Side-chain changes in a minibinder against a (2Fe-2S)-binding protein

The target is a (2Fe-2S)-binding protein from Pseudomonadota.

Target sequence: MSYVTLCKAKNIMEGELAAFSIDGDDVMLVWPDGGEMKAFQGTCPHQKVPLWSTFNGRIITCQFHNWVFDGRTGKGLSPTGCELKEYPLRIEDGMVQVQLQP

Starting binder sequence: SQRERIRKIRALVMQYSMMAPDGSLEALIPRFDAIDDSPPEEQGKLMEEVADEIERIFDSLLREMPEHAAIIERVKAQHRELRAQFRAAAQ

The two are predicted to dock like this:
């Protein structure tokens, strides 16, 4: 339904991760090497705290709990047993937009 | 290029913007747009002003969240490395 603007598309490059807090929601933009830009939840699935994450172009690593996620899918990599919710993403007029609510 | 070095500092701020729950890091992002729109000869001074503010914000975070000092110090070090590269190229 409604899309919110996060940033200019030119401000994020392949291999990077950016984090945003929009209207009480935490979002990560992730652009994996050789893949497409995706938007994932930026809140830890278990502890409900912001994920302060590093990204090496393939793997998202949570700084607090060493949880690791696939940058293309948001799925936890063994032994991480959870996944990041993905949000619909579009680029319109040079702006990255995400749909946080159905 | 100096443009790319400034972009990398912006990318660091964007990556860790949620470290500052008051939104102070996120609030710096428009200042990078202002730097981009400025004459090239002014961009170094403007970038130094933003970098000083980044340092002040991280120092405040260390006082406010000492339980996360190790992570905050690591990000501070990443910023200092990028800033040093920017300064070295300006010489």
């Amino acid at each position: 339904m409604s899309y919110v603007t996060l940033c200019k598309a030119k401000n994020i490059m392949e291999g990077e991760l950016a984090a945003f807090s929009i209207d009480g929601d935490d979002v990560m933009l992730v652009w994996p090497d050789g893949g497409e830009m995706k938007a994932f939840q930026g809140t830890c699935p278990h502890q409900k705290v912001p994920l302060w994450s590093t990204f090496n172009g393939r793997i998202i690593t949570c700084q607090f709990h060493n949880w690791v996620f696939d940058g293309r899918t948001g799925k936890g990599l063994s032994p991480t047993g959870c996944e990041l919710k993905e949000y619909p993403l579009r680029i319109e007029d040079g702006m990255v937009q995400v749909q946080l609510q159905p | 290029s100096q443009r790319e070095r400034i972009r990398k500092i912006r990318a660091l701020v964007m990556q860790y913007s949620m470290m500052a729950p008051d939104g102070s890091l996120e609030a710096l992002i428009p200042r990078f747009d202002a730097i981009d729109d400025s004459p090239p000869e002014e961009q170094g001074k403007l970038m130094e002003e933003v970098a000083d503010e980044i340092e002040r914000i991280f120092d405040s975070l260390l006082r406010e969240m000492p339980e996360h000092a190790a992570i905050i110090e690591r990000v501070k070090a990443q910023h200092r490395e990028l800033r040093a590269q920017f300064r070295a190229a300006a010489q």

All structures here, and all verdicts on whether a change helps, harms or preserves binding, are computed rather than measured.

Round 1. Up, down or flat: predicted binding with threonine in place of the binder's Met18?

Result: Up. On helix 1, methionine lies against the target's Ala19, Phe20, Asp26 and Pro50. Threonine keeps Ala19 and Phe20 and trades the others for Ser21, so a short, partly polar side chain may suit this strand better. The variant becomes the incumbent, the design on which further changes are made.

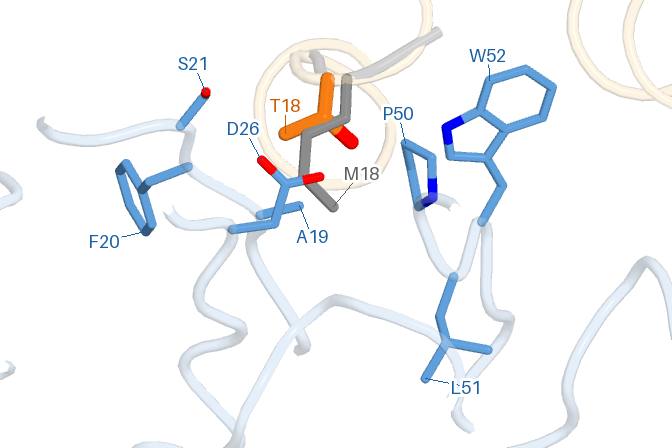
Threonine (orange) in place of binder Met18 (gray), with target Ala19, Phe20, Ser21, Asp26 and Pro50 among the residues in blue. Dashes in these pictures mark polar contacts in a single prediction; the text follows the consensus of the predictions, so the two can differ.

Round 2. With valine in place of Ser17, would the binder be expected to hold the target more weakly than the incumbent does, or more strongly?

Result: More weakly, most likely. This helix 1 serine hydrogen-bonds to the backbone of target Ala19. Valine has no hydroxyl and only grazes that residue, while binder Thr18 also loses contact with it. The missing bond probably explains the decline, and serine stays.

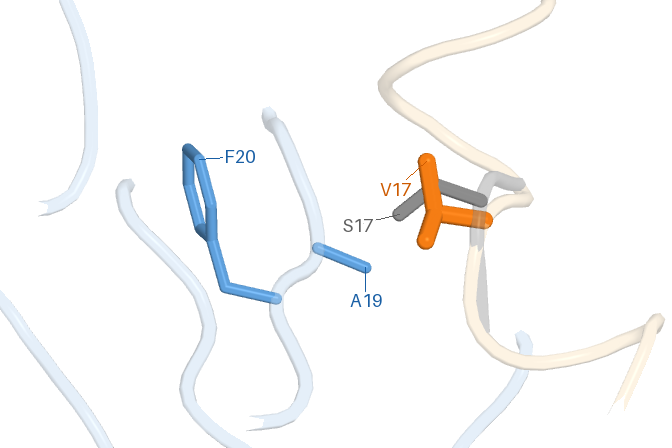
Valine in place of binder Ser17, beside target Ala19 and Phe20.

Round 3. Does phenylalanine in place of Met14 disrupt the binder's modelled association with the target?

Result: Yes, severely. From helix 1, both side chains meet target Asn11, Ala18 and Phe20, and the backbone bond to target Ala19 survives, but only methionine reaches target Cys7. A rigid ring may fit poorly where a flexible chain can settle. Binder Met65 also leaves target Trp52, and new contacts elsewhere fail to compensate. Methionine is retained.

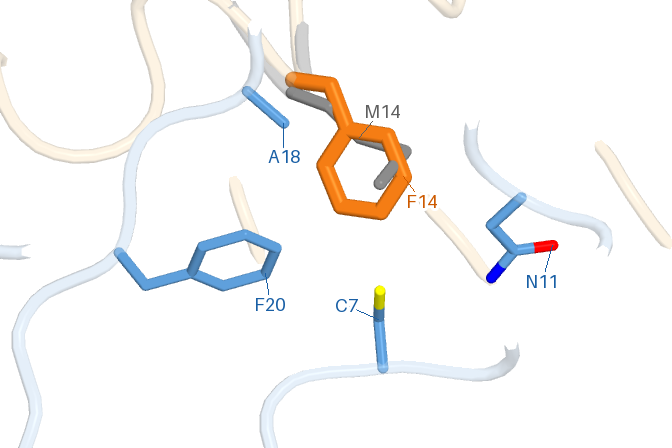
Phenylalanine in place of binder Met14, with target Cys7, Asn11, Ala18 and Phe20.

Round 4. Up, down or flat: computed binding with leucine in place of the binder's His68?

Result: Down. Either residue at this loop position rests against target Trp52 and Phe64, so the direct contacts do not explain the drop. Binder Tyr16 and Thr18 gain hydrogen bonds, but binder Met65 parts from target Trp52, hinting that histidine helps arrange the loop. The incumbent stands.

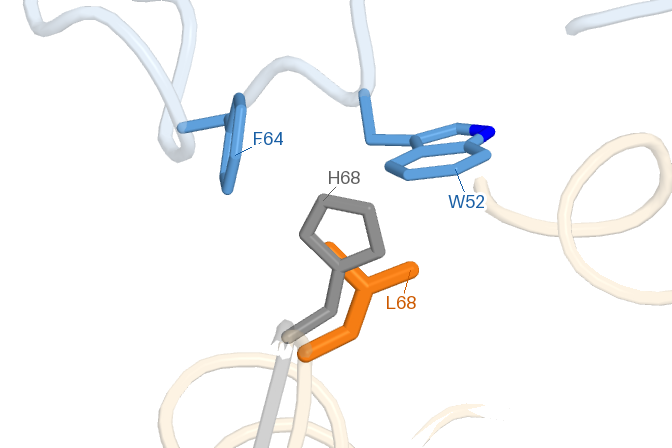
Leucine in place of binder His68, beside target Trp52 and Phe64.

Round 5. Would leucine in place of the binder's Ile71 make predicted binding weaker or stronger?

Result: Probably neither; it roughly equals the incumbent's. Both isomers sit against target Trp52 and Gln63 from helix 4, so their branching seems unimportant. An added hydrogen bond from binder Thr18 to target Trp52 brings no evident benefit, and isoleucine remains.

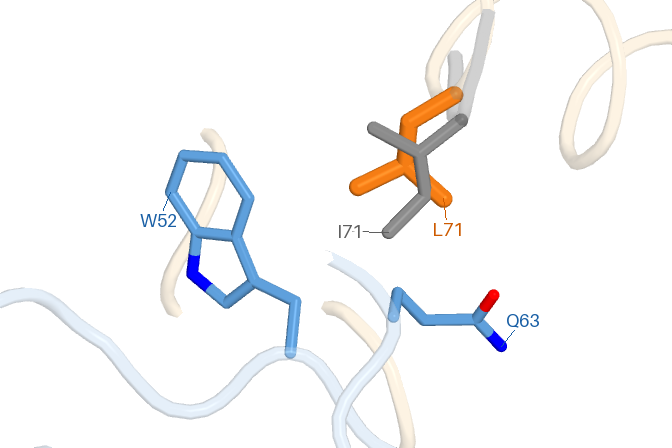
Leucine in place of binder Ile71, beside target Trp52 and Gln63.

Round 6. Is glutamine in place of Glu26 predicted to disrupt the binder's association with the target?

Result: No, it is predicted to promote it. The glutamate, on helix 2, only brushes target Ser21. Glutamine hydrogen-bonds to that residue's backbone and leans on target Phe20, plausibly because a neutral amide can donate a hydrogen bond and is easier to bury than a carboxylate. Binder Asp33 also gains packing with target Lys8 and a hydrogen bond to target Asn11. The change is carried forward.

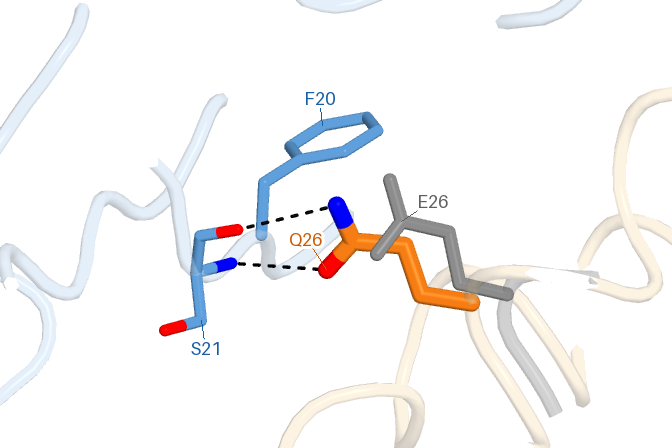
Glutamine in place of binder Glu26, with target Phe20 and Ser21.

Round 7. Up, down or flat: modelled binding with methionine in place of the binder's Arg7?

Result: Flat. This helix 1 position keeps its contact with target Met13 but gives up a salt bridge to target Glu16. Binder Arg10 shifts its hydrogen bond with target Asn11 to that residue's backbone. The salt bridge appears dispensable, though the incumbent keeps its arginine.

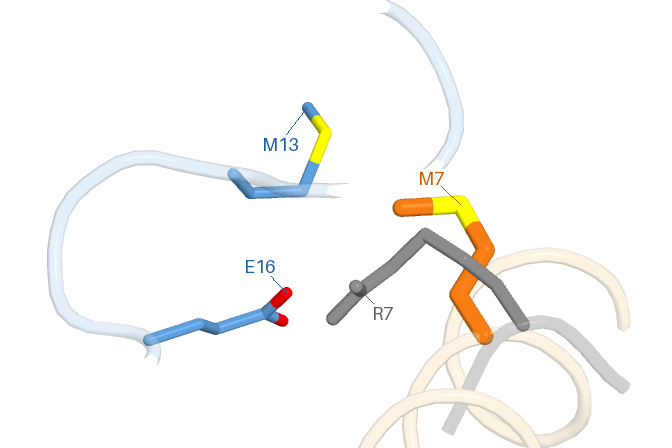
Methionine in place of binder Arg7, with target Met13 and Glu16.

Round 8. Should a binder with aspartate in place of Ser17 be expected to bind more weakly than the incumbent, or more strongly?

Result: More weakly, most likely. The hydrogen bond to the backbone of target Ala19 disappears, as it does with valine. Aspartate is polar, but its charged form cannot donate a hydrogen bond, which suggests that this site needs a small donor. Binder Gln26 also loses its hold on target Phe20 and Ser21. Serine stays.

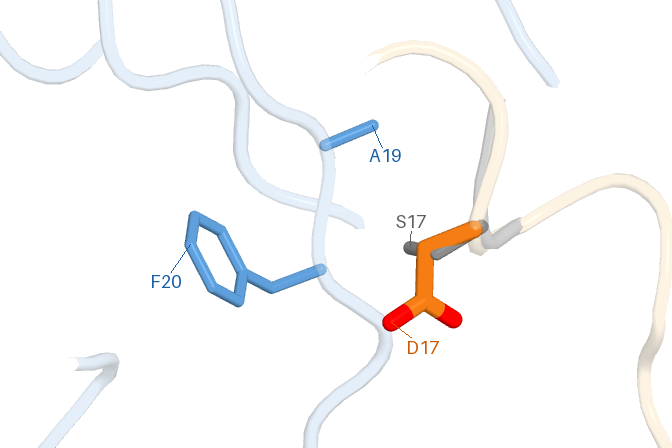
Aspartate in place of binder Ser17, beside target Ala19 and Phe20.

Round 9. Does lysine in place of Arg74 disrupt the binder's computed association with the target?

Result: No, predicted association is unaffected. Arginine reaches from helix 4 to hydrogen-bond with target Gln63, whereas the shorter lysine finds no lasting partner on the target. That bond apparently contributes little. The incumbent is unchanged.

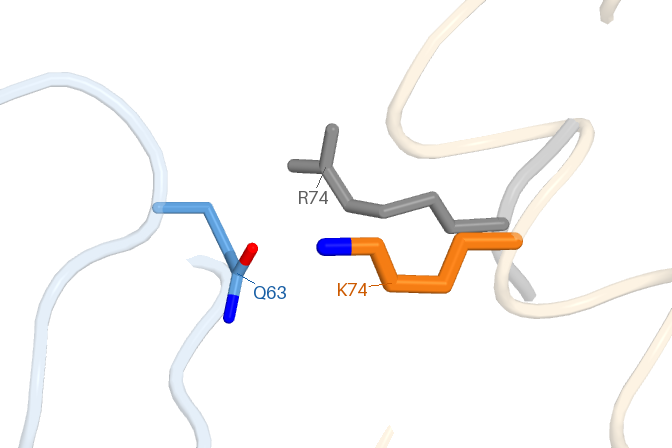
Lysine in place of binder Arg74, with target Gln63.

Round 10. Up, down or flat: predicted binding with lysine in place of the binder's Gln15 and tyrosine in place of its Asp33?

Result: Far down. On helix 1, glutamine's hydrogen bond to the backbone of target Ser53 gives way to glancing contacts from lysine. On helix 2, tyrosine still touches target Lys8 and hydrogen-bonds to target Asn11, but lacks the charge for aspartate's salt bridge with that lysine. Either loss could matter, and this round cannot separate them. Neither change is kept.

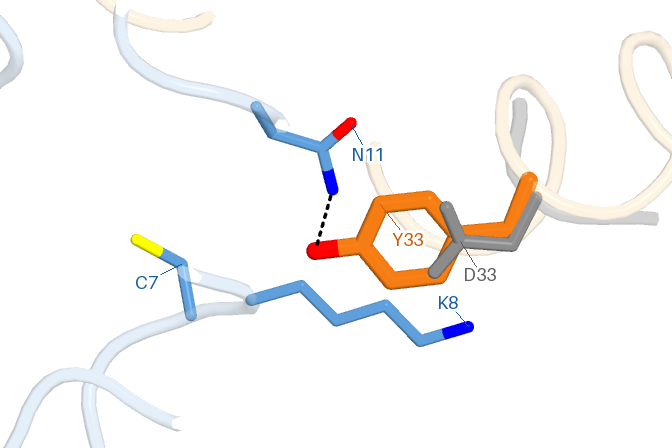
Tyrosine in place of binder Asp33, with target Cys7, Lys8 and Asn11.

Round 11. Would a binder with isoleucine in place of Met14 and glutamate in place of Thr18 have weaker or stronger predicted binding than the incumbent?

Result: Much weaker, most likely. The original residues together cover target Cys7, Asn11, Ala18, Ala19 and Phe20. The variant cannot be placed reliably on the target, so its contacts are unknown. A branched side chain at binder position 14 might fit badly, or a charge at 18 might be costly beside nonpolar groups, but neither can be singled out. Both are dropped.

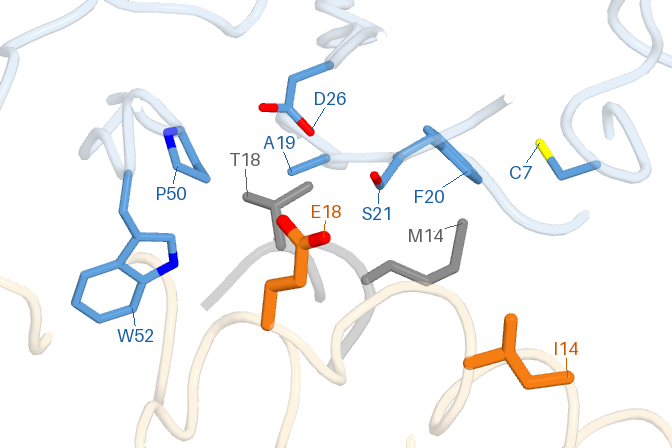
Isoleucine in place of binder Met14 and glutamate in place of binder Thr18, with target residues including Cys7, Ala19, Phe20 and Ser21.

Round 12. Do glutamate in place of Gln26 and glutamine in place of Arg74 disrupt the binder's modelled association with the target?

Result: Yes, the prediction is that they do. Binder position 26 loses target Phe20 and the backbone bond to target Ser21, and binder Asp33 loses the contacts gained in round 6. Binder Gln74 scarcely reaches target Gln63. Rounds 6 and 9 make the glutamate the likelier cause, although glutamine at 74 is not tested alone. The incumbent stands.

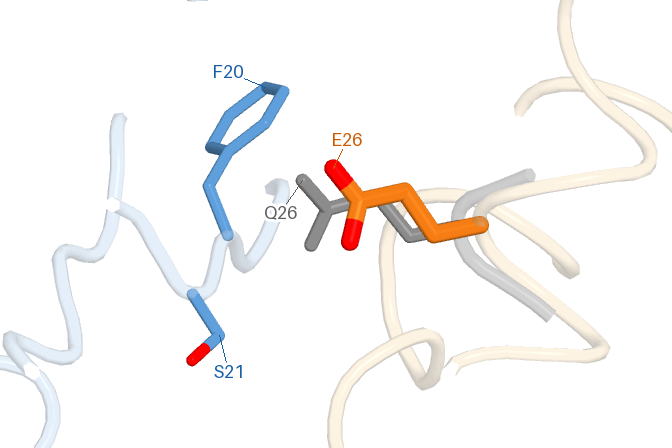
Glutamate in place of binder Gln26, with target Phe20 and Ser21.

Round 13. Up, down or flat: computed binding with glutamate in place of the binder's Ile71?

Result: Flat. Isoleucine's packing against target Trp52 and Gln63 dwindles to a light touch. Since both leucine and a charged residue are tolerated, this position probably bears little of the load. Isoleucine is retained.

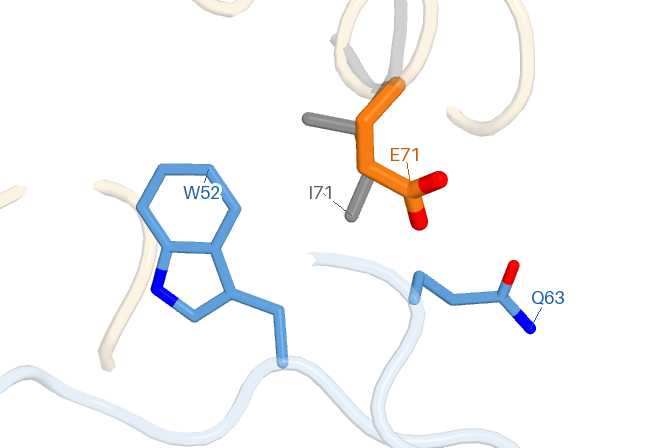
Glutamate in place of binder Ile71, beside target Trp52 and Gln63.

Round 14. With tryptophan in place of Tyr16 and arginine in place of Lys76, would the binder's predicted hold be weaker or stronger than the incumbent's?

Result: Stronger, most likely. On helix 1, tyrosine lies against target Trp52 alone, while the larger indole also spreads over target Ser53, Thr54 and Gln63. Binder position 76, on helix 4, makes no sustained target contact with either side chain. The broader packing is the plausible cause, though no variant isolates it. Both changes enter the incumbent.

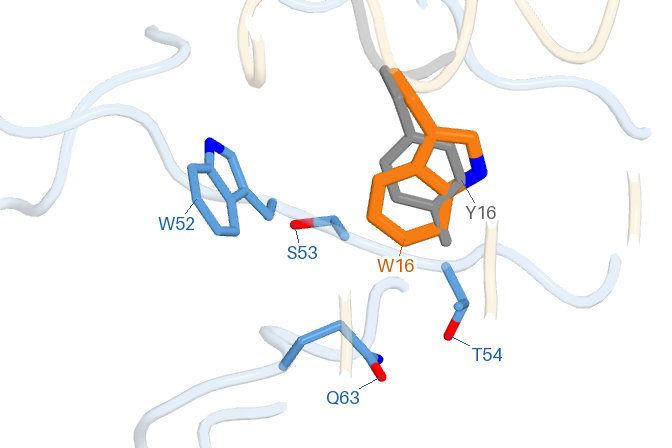
Tryptophan in place of binder Tyr16, with target Trp52, Ser53, Thr54 and Gln63.

Round 15. Are methionine in place of Arg7 and lysine in place of Arg74 together expected to disrupt the binder's association with the target?

Result: No, modelled association is unaffected. The salt bridge to target Glu16 and the hydrogen bond to target Gln63 both go, while binder Asp36 gains a salt bridge to target Lys10. As in rounds 7 and 9, neither arginine seems essential. The incumbent remains as it is.

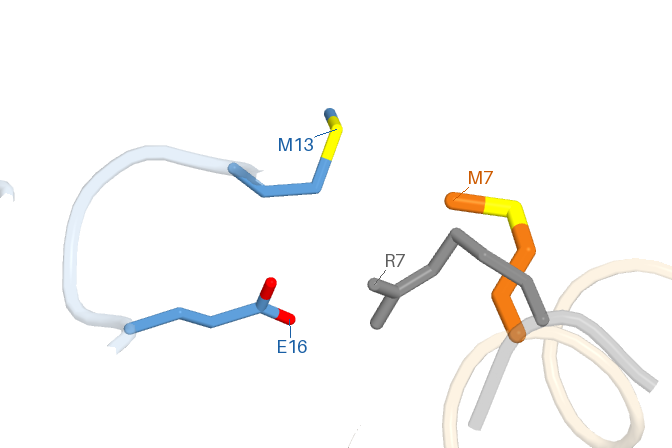
Methionine in place of binder Arg7, beside target Met13 and Glu16.

Round 16. Up, down or flat: predicted binding with glutamate in place of each of the binder's Ser60 and Gln78?

Result: Flat. These positions, on helices 3 and 4 respectively, have no persistent contact with the target before or after, which probably explains why the added charges make little difference. Neither is adopted.

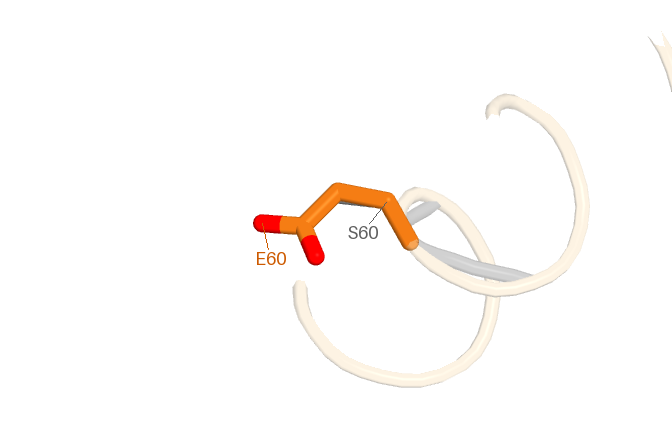
Glutamate in place of binder Ser60, with no target residue near enough to be drawn.

The best design is the incumbent from round 14, carrying Trp16, Thr18, Gln26 and Arg76. It is predicted to bind far better than the starting binder, and its interface is modelled with confidence.

Final binder sequence: SQRERIRKIRALVMQWSTMAPDGSLQALIPRFDAIDDSPPEEQGKLMEEVADEIERIFDSLLREMPEHAAIIERVRAQHRELRAQFRAAAQ

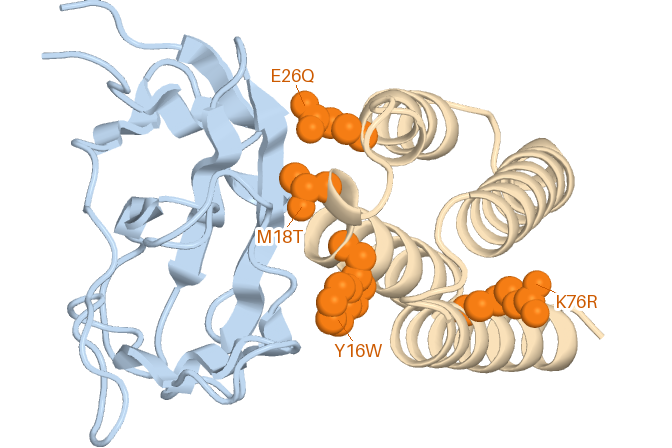
The whole final complex, with the target pale blue, the binder pale orange and the side chains that differ from the start as orange spheres.

The predictions favor a binder whose helix 1 fits closely along the target strand around Ala19 and Phe20, with flexible methionine at binder position 14, a small hydrogen-bond donor such as serine at 17 and compact threonine at 18. Neutral glutamine at binder position 26 extends that contact from helix 2. Near target Trp52, they favor histidine at binder position 68 and probably a large aromatic side chain at 16.

In the binder, they disfavor phenylalanine at 14, valine or aspartate at 17, glutamate at 26 and leucine at 68. They also strongly disfavor lysine at 15 paired with tyrosine at 33, making the binder's Gln15 and Asp33 prudent to keep, and isoleucine at 14 paired with glutamate at 18. Binder positions 7, 71 and 74 touch the target yet tolerate the single changes tried, and positions 60 and 78 accept added charge with no predicted gain.